# Swapping side chains on a nanobody against acyl carrier protein

The target is an acyl carrier protein from Planctomycetota.

Target sequence: MSEPLPDAEIEAKVVEAIADQLGIPKSDVTPTSEFNAICDSLDKAELMMEFEDLFEISITDDSATKLTTVSDAVRYIQRTMKES

Starting nanobody, numbered sequentially rather than by an antibody scheme: QVQLVESGGGLVQTGGSLRLSCAASGRDFYDFIIGWFRQAPGKEREFVSSIDMSFGWTFYANSVKGRFTISRDNAKNTVYLQMNSLKAEDTAVYYCAANDGIFASYEKPSDFDYWGQGTQVTVSS

Computed backbone of the complex, before any changes:
């Protein structure tokens, strides 16, 4: 397995994907931003699939439900990439 | 085997400053959330501040924003809490805690699995 992405790169990719998908500035995507506040459930599901592709990980529906904030997603991705 | 040791507590006058330290040992805390909680007599343990050791995100209780600053030194596996403009209501035992969960919150005591013994901070006029 190649070396894991730097944490800053993981965060940057997550923030960019969210901002691009939702059409909002990156500055509006913060660690405390809640998915339910910035998008609907369809958008969230599409973001989870985008994260799976972008980081080559699997996100189960049960795990996706537990990702409430942007920081939850970034930490989950970091942890999941380290475990694979 | 994970151990957290607080230091830097003491007696200080209103308006004064203290710096607390939390030294972590037993394993690398790179991907941990480290937090400070406090408990005054007769009250529940409450959130003060936390920091994500890998991403560097910081969080503060509203009551301490602008007065307290949390920082980290990953090389020393240590977290600091700089407490300025101290008030009588800041008097408490301050606990360092650690959370290595995937879905951990930054503020909820029940999500933190490792706790230090606490250090007393007393603010007098």
């Amino acid at each position: 397995m190649s070396e894991p992405l730097p944490d800053a790169e993981i965060e940057a990719k997550v923030v960019e994907a969210i901002a691009d998908q939702l059409g909002i500035p990156k500055s509006d995507v913060t660690p405390t931003s809640e998915f339910n506040a910035i998008c609907d459930s369809l958008d969230k599901a599409e973001l989870m699939m985008e994260f799976e592709d972008l980081f080559e990980i699997s996100i189960t529906d049960d795990s996706a439900t537990k990702l409430t904030t942007v920081s939850d997603a970034v930490r989950y991705i970091q942890r999941t990439m380290k475990e694979s | 085997q994970v151990q957290l040791v607080e230091s830097g507590g003491g007696l200080v006058q209103t308006g004064g400053s203290l710096r607390l330290s939390c030294a972590a040992s037993g394993r690398d805390f790179y991907d941990f959330i480290i937090g400070w909680f406090r408990q005054a007599p007769g009250k529940e343990r409450e959130f003060v501040s936390s920091i994500d050791m890998s991403f560097g995100w910081t969080f503060y209780a509203n009551s301490v924003k602008g007065r307290f600053t949390i920082s980290r030194d990953n090389a020393k596996n240590t977290v600091y809490l700089q407490m300025n403009s101290l008030k009588a209501e800041d008097t408490a035992v301050y606990y360092c805690a650690a959370n290595d969960g995937i879905f951990a919150s930054y503020e909820k005591p029940s999500d933190f699995d490792y706790w230090g013994q606490g250090t007393q901070v007393t603010v007098s006029s």

Every structure here is a prediction, and every verdict on binding is computed from those structures rather than measured.

## The CDR2 and CDR3 loops

Round 1 makes the swap Trp57→Phe in the binder's CDR2, and the modeled complex is greatly destabilized. Trp57 hydrogen-bonds to the target's Glu11 and rests against that residue, Pro31, Ser71 and Val74. With phenylalanine, the model cannot place the binder reliably. The new ring is smaller and has no NH to donate, so either loss could be responsible. The starting design remains the incumbent, the best so far.

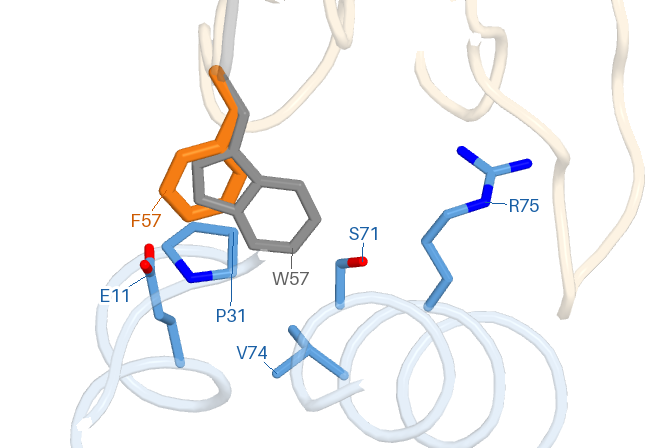
Trp57→Phe laid onto the earlier pose, with the old side chain in gray, the new one in orange and target residues Glu11, Pro31, Ser71, Val74 and Arg75 in blue. Here and below, any dashes link polar atoms that lie close in one sampled model; some don't hold up in repeat predictions, and the text doesn't count them.

Round 2 tries Ser110→Glu in CDR3. Against the target, the variant is predicted to perform on par with the incumbent. Neither side chain makes a lasting contact with the target, so the added charge presumably has nothing to act on. Ser110 stays.

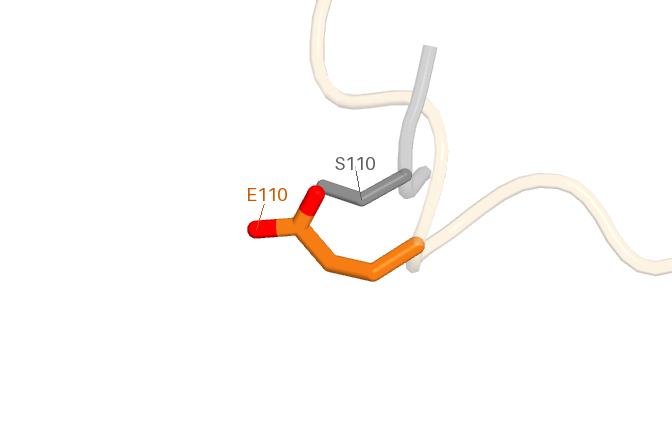
Ser110→Glu, with no target residue near enough to be drawn.

Round 3 combines Thr58→Ala in CDR2 with Asn99→Thr and Ile102→Val in CDR3. In this model, the trio appears to leave the nanobody far better at binding. Position 58 has no stable contact before or after, and position 99 only grazes the target's Arg75 either way. Val102 lies against the target's Tyr76 and Arg79, as isoleucine does, and adds a backbone hydrogen bond to Arg75. That bond is the visible difference, but this round cannot assign the gain to any one swap. All three go into the new incumbent.

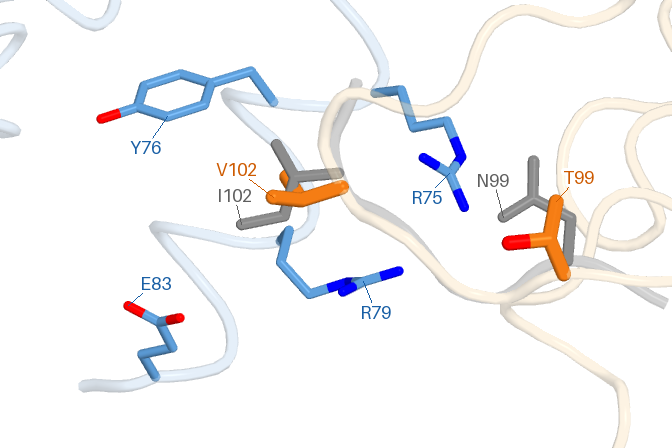
Ile102→Val and Asn99→Thr beside target residues Arg75, Tyr76, Arg79 and Glu83.

Carrying Trp57→Asp in round 4, the nanobody is expected to bind far more weakly than the incumbent. No trustworthy pose emerges. Aspartate removes the broad ring that covers the target's Pro31 and Val74, and it would put a negative charge near the target's Glu11. Since phenylalanine also fares badly, the likeliest reading is that this site depends on the indole's size, its hydrogen bond or both. Trp57 stays.

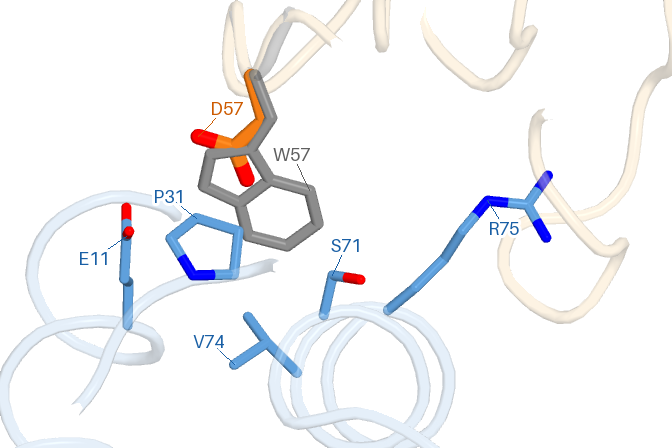
Trp57→Asp laid onto the earlier pose, among target residues Glu11, Pro31, Ser71, Val74 and Arg75.

When Asp52→Glu in CDR2 is modeled in round 5, the complex is about as stable as before. Asp52 forms a salt bridge with the target's Arg75, whereas the longer glutamate simply leans on it. Elsewhere, the binder's Asp31 gains a salt bridge to target Arg79, while its Phe55 and Trp57 pick up contacts with target Glu11 and Arg75, respectively. Gains and losses may cancel, and the swap is not kept.

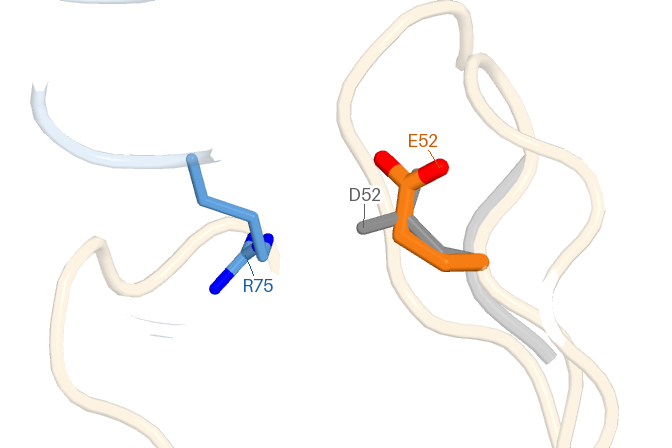
Asp52→Glu next to the target's Arg75.

## CDR1 and the middle of CDR3

Round 6 brings Tyr30→Leu in CDR1 together with Val102→Trp and Phe103→Val in CDR3. The variant's computed performance is far worse than the incumbent's. Leu30 gives up the tyrosine's hydrogen bond and packing with target Asp7. Trp102 reaches the target's Leu67 and Tyr76 but loses Arg79 and the backbone bond to Arg75. Where Phe103 spreads across target Ser63, Lys66, Leu67 and Tyr76, valine merely brushes Asp72.

A new hydrogen bond from the binder's Ser54 to target Asp7 evidently does not compensate. Losing the ring at 103 is a plausible cost, though it cannot be separated from the other swaps. All three are dropped.

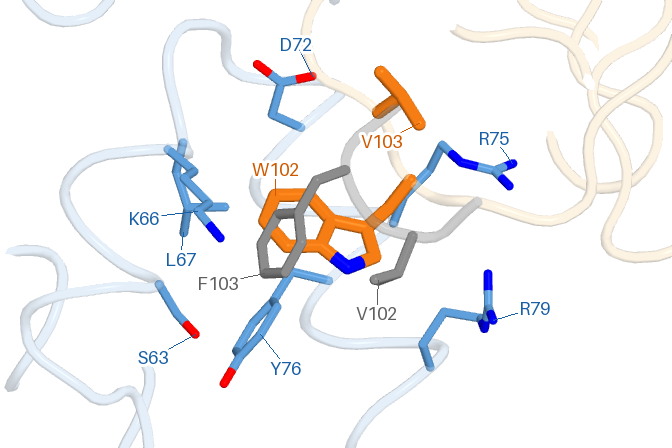
Val102→Trp and Phe103→Val with target residues including Ser63, Lys66, Leu67, Tyr76 and Arg79.

Round 7 makes the single swap Val102→Ala, which appears in the model to leave the nanobody worse at binding. Valine sits against the target's Tyr76 and Arg79 and makes a backbone bond to Arg75; alanine has only glancing contact with the two arginines. A branched side chain probably supplies the bulk that seats this stretch of the loop. Val102 stays.

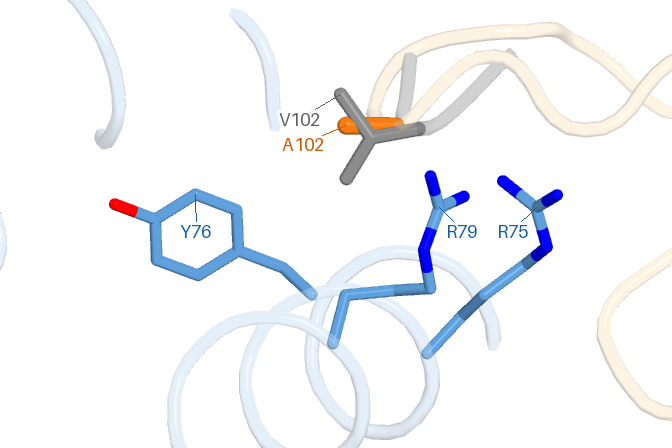
Val102→Ala facing target residues Arg75, Tyr76 and Arg79.

With Tyr30→Phe in round 8, the nanobody is predicted to be a weaker binder than the incumbent. Without its hydroxyl, the ring leaves the target's Asp7 and settles against Lys82, while the binder's Phe55 gains contact with target Arg75. The lost hydrogen bond is one possible cause and the ring's new placement is another. The tyrosine is retained.

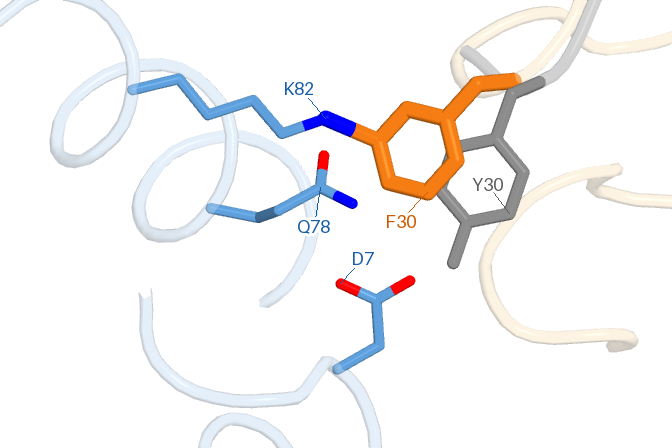
Tyr30→Phe with target residues Asp7, Gln78 and Lys82.

Modeling Gly101→Glu in round 9 leaves the stability of the complex essentially unchanged. This CDR3 position makes a backbone hydrogen bond to the target's Arg75 with either residue. An acid beside an arginine might look like a ready salt bridge, but none appears, and the swap is not adopted.

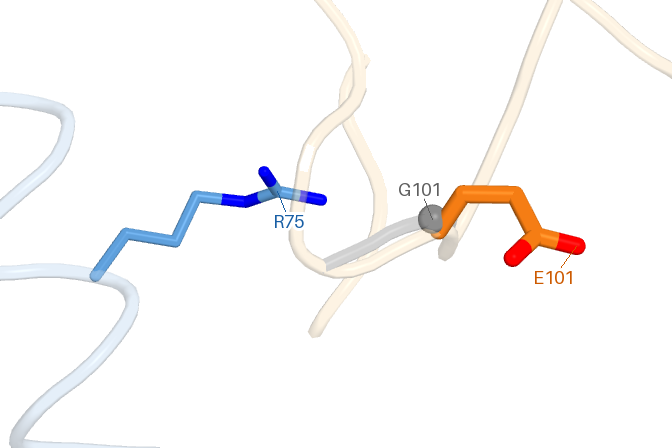
Gly101→Glu beside the target's Arg75.

Round 10 tests Tyr30→Arg, and the variant is predicted to perform about as well as the incumbent. Arginine gives up the hydrogen bond and packing with target Asp7 and finds no regular partner in exchange. That changes the reading of round 8: if the bond can go at no clear cost, phenylalanine's setback probably has another source, perhaps where its ring settles. Tyr30 remains.

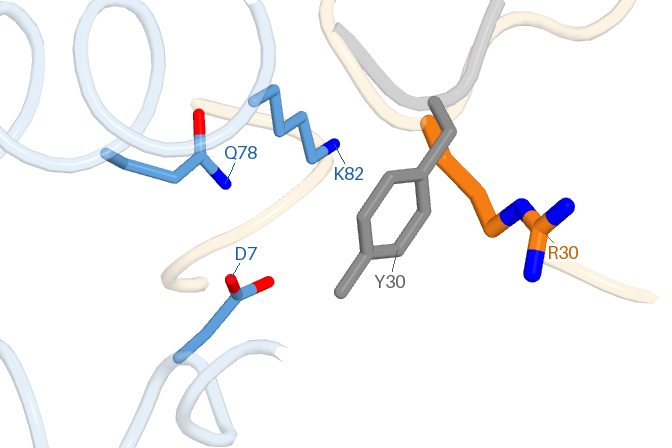
Tyr30→Arg with target residues Asp7, Gln78 and Lys82.

## Around the target's Arg75 and Gln78

Round 11 restores a starting residue with Val102→Ile. In this model, the nanobody appears no better or worse at binding. Isoleucine keeps the packing with target Tyr76 and Arg79, and here it also makes the backbone bond to Arg75. That bond therefore does not require valine. The gain in round 3 more likely comes from Thr58→Ala, Asn99→Thr or both, although their own contacts do not explain it. The incumbent keeps Val102.

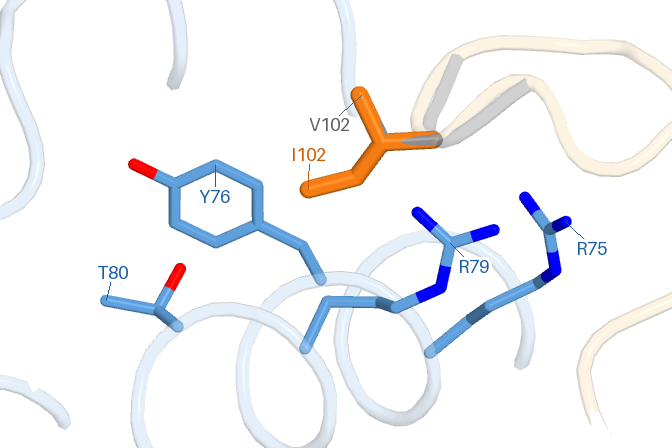
Val102→Ile against target residues Arg75, Tyr76, Arg79 and Thr80.

Carrying Ile33→Asn in CDR1, the round 12 variant is expected to be a much weaker binder. Ile33 presses against the target's Arg75, which asparagine hardly reaches. The effect spreads to CDR3, where the binder's Gly101 and Val102 both lose their backbone bonds to that arginine. This suggests that the nonpolar isoleucine holds a long, flexible target side chain where another loop can engage it. Ile33 stays.

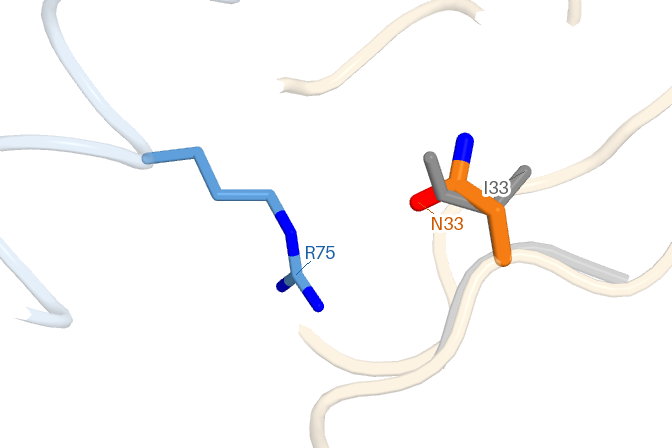
Ile33→Asn next to the target's Arg75.

When Tyr30→Pro, Ser54→Leu and Phe55→Ala are modeled together in round 13, the complex is severely destabilized. In the incumbent, Tyr30 bonds to target Asp7, Ser54 in CDR2 bonds to target Gln78, and its neighbor Phe55 covers target Asp7, Val74 and Gln78. The variant has no dependable pose to compare. Stripping away the phenyl ring could be costly, but so could a rigid proline or a bulkier leucine. None is carried forward.

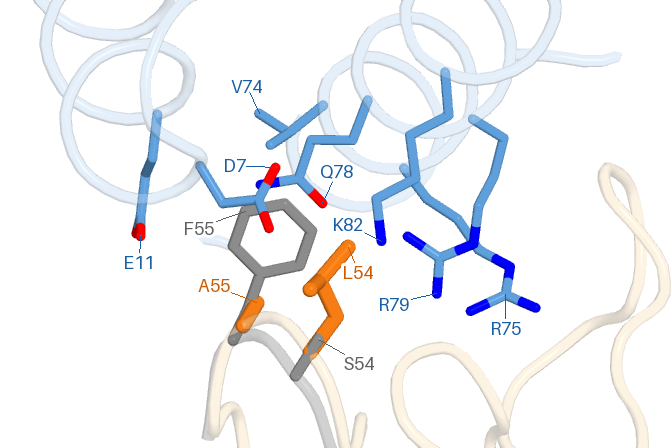
Phe55→Ala and Ser54→Leu with target residues including Asp7, Glu11, Val74 and Gln78.

Round 14 makes the swap Ser54→Thr, and the variant is predicted to outperform the incumbent. Serine's hydrogen bond to target Gln78 gives way to threonine packing against target Asp7, and the binder's Phe55 extends its contact to target Glu11. The extra methyl group may tighten the local fit enough to outweigh a hydrogen bond, which often earns little where water competes for it. Thr54 joins the incumbent.

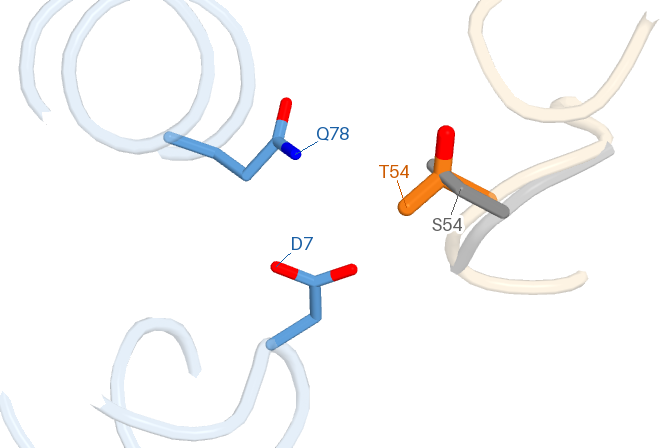
Ser54→Thr with target residues Asp7 and Gln78.

Round 15 introduces Gly101→Asp, which appears in the model to improve binding. Asp101 loses glycine's backbone bond to the target's Arg75 and only skims that residue. The binder's Ala104 gains a backbone bond to Arg75, while its Asp52 loses the salt bridge. This looks more like a rearrangement around the arginine than a new charge pair, and the contacts do not show why it comes out ahead. Glutamate brings no gain on the earlier incumbent, so charge alone seems an unlikely explanation. Asp101 is carried forward.

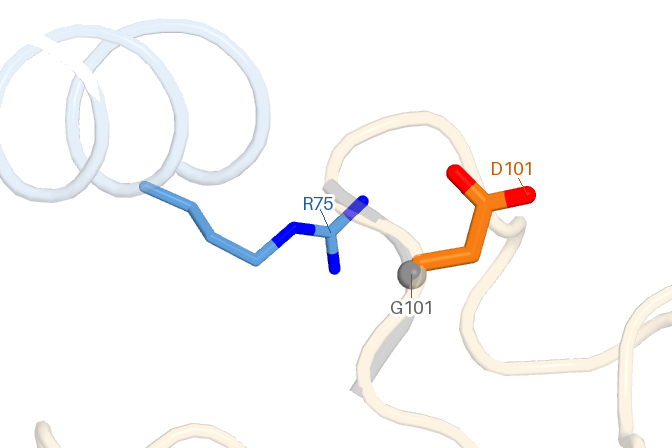
Gly101→Asp beside the target's Arg75.

## The surface near the target's Asp7

With Phe55→Pro in round 16, the nanobody is predicted to bind far more weakly than the incumbent. Phe55 now spans the target's Asp7, Glu11, Val74 and Gln78, and with proline the model finds no convincing way to dock the binder. This single swap shows that the position is sensitive, though proline both removes the aromatic surface and constrains the backbone, and either could do the damage. Phe55 stays.

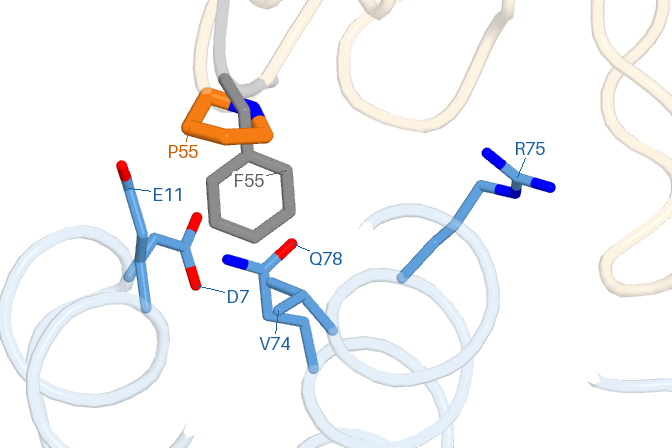
Phe55→Pro among target residues Asp7, Glu11, Val74, Arg75 and Gln78.

Round 17 combines Tyr30→Leu, Asp31→Ser and Phe55→Lys, and the modeled complex is strongly destabilized. In the incumbent, Tyr30 and Phe55 both meet target Asp7, while Asp31 makes a backbone bond to target Arg79 and a salt bridge to Lys82. The variant's placement is too uncertain to read contacts from. Serine cannot form that salt bridge and lysine is a poor stand-in for a flat ring, but their shares of the loss are unknown. The set is discarded.

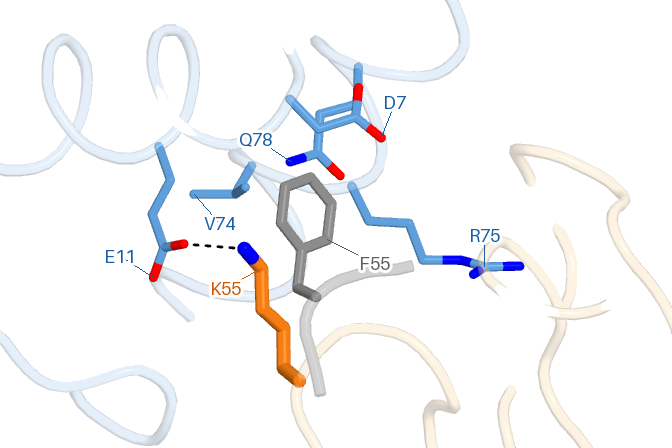
Phe55→Lys among target residues Asp7, Glu11, Val74, Arg75 and Gln78.

In round 18, the Tyr30→Gln variant is computed to perform on a level with the incumbent. Glutamine lets go of the target's Asp7 and lightly touches Lys82, while the binder's Asp31 gains a salt bridge to target Arg79. That bridge may offset the loss, or there may be little to offset, as round 10 suggests. The incumbent is unchanged.

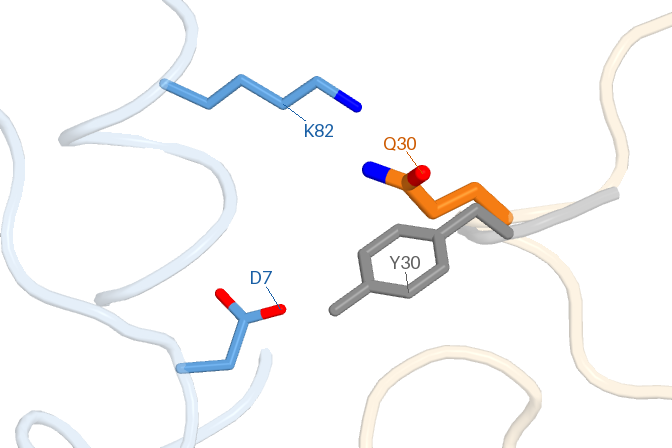
Tyr30→Gln with target residues Asp7 and Lys82.

Round 19 tries Tyr30→Glu, and modeled binding appears neither better nor worse. In place of tyrosine's hydrogen bond and packing, glutamate brings a negative charge close to the target's Asp7. Like charges repel, yet no clear penalty shows, perhaps because water screens them or the side chain can move aside. Tyr30 stays.

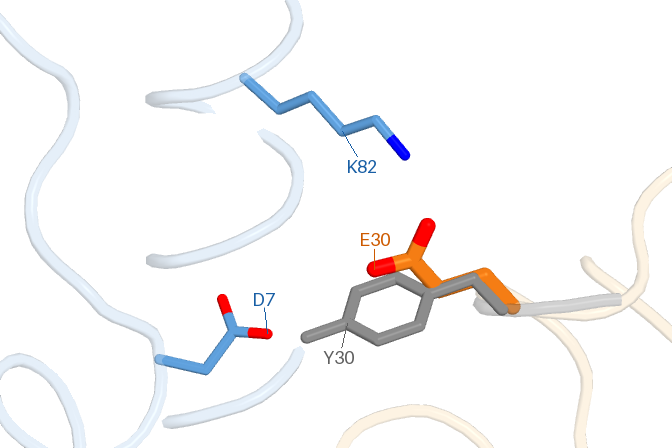
Tyr30→Glu with target residues Asp7 and Lys82.

## The interface as a whole

The best design is the incumbent from round 15, which carries Ser54→Thr, Thr58→Ala, Asn99→Thr, Gly101→Asp and Ile102→Val. It is predicted to bind far better than the starting nanobody, and its interface is modeled with confidence.

Final sequence: QVQLVESGGGLVQTGGSLRLSCAASGRDFYDFIIGWFRQAPGKEREFVSSIDMTFGWAFYANSVKGRFTISRDNAKNTVYLQMNSLKAEDTAVYYCAATDDVFASYEKPSDFDYWGQGTQVTVSS

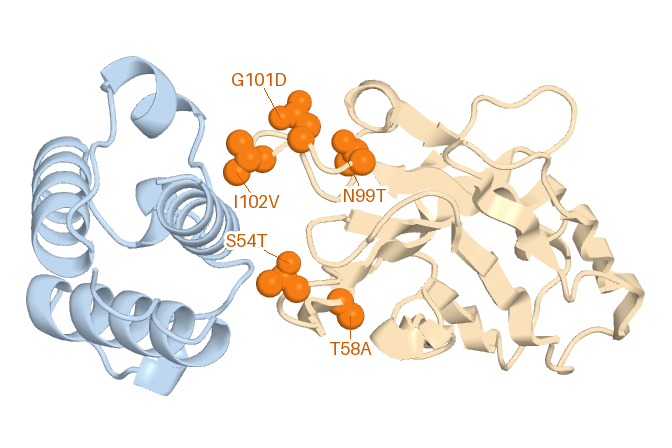
The final complex, with the target in pale blue, the binder in pale orange and the side chains that differ from the start as orange spheres.

The predictions favor large aromatic side chains in CDR2. The binder's Trp57 and Phe55 cover the target surface around Glu11 and Val74, and even phenylalanine is a poor substitute at 57. Next door, threonine is preferred to serine at 54. The binder's Phe103 covers another patch around target Leu67 and Tyr76 and seems worth keeping, though it is never swapped alone. The same caveat applies to the binder's Asp31 and its salt bridge to target Lys82.

Around the target's Arg75, the predictions favor branched nonpolar side chains on the binder: isoleucine at 33 and valine or isoleucine at 102, which appear to support CDR3's backbone hydrogen bonds. Aspartate is favored at 101, and Ala58 and Thr99 are best kept as a pair, since their effects are never separated. Binder position 30 is more forgiving, accepting arginine, glutamine or glutamate in place of tyrosine, though phenylalanine fares worse.

The swaps to avoid, by these predictions, are those that take away the binder's close-fitting nonpolar surface: a smaller ring or an acid at 57, proline at 55, asparagine at 33 and alanine at 102.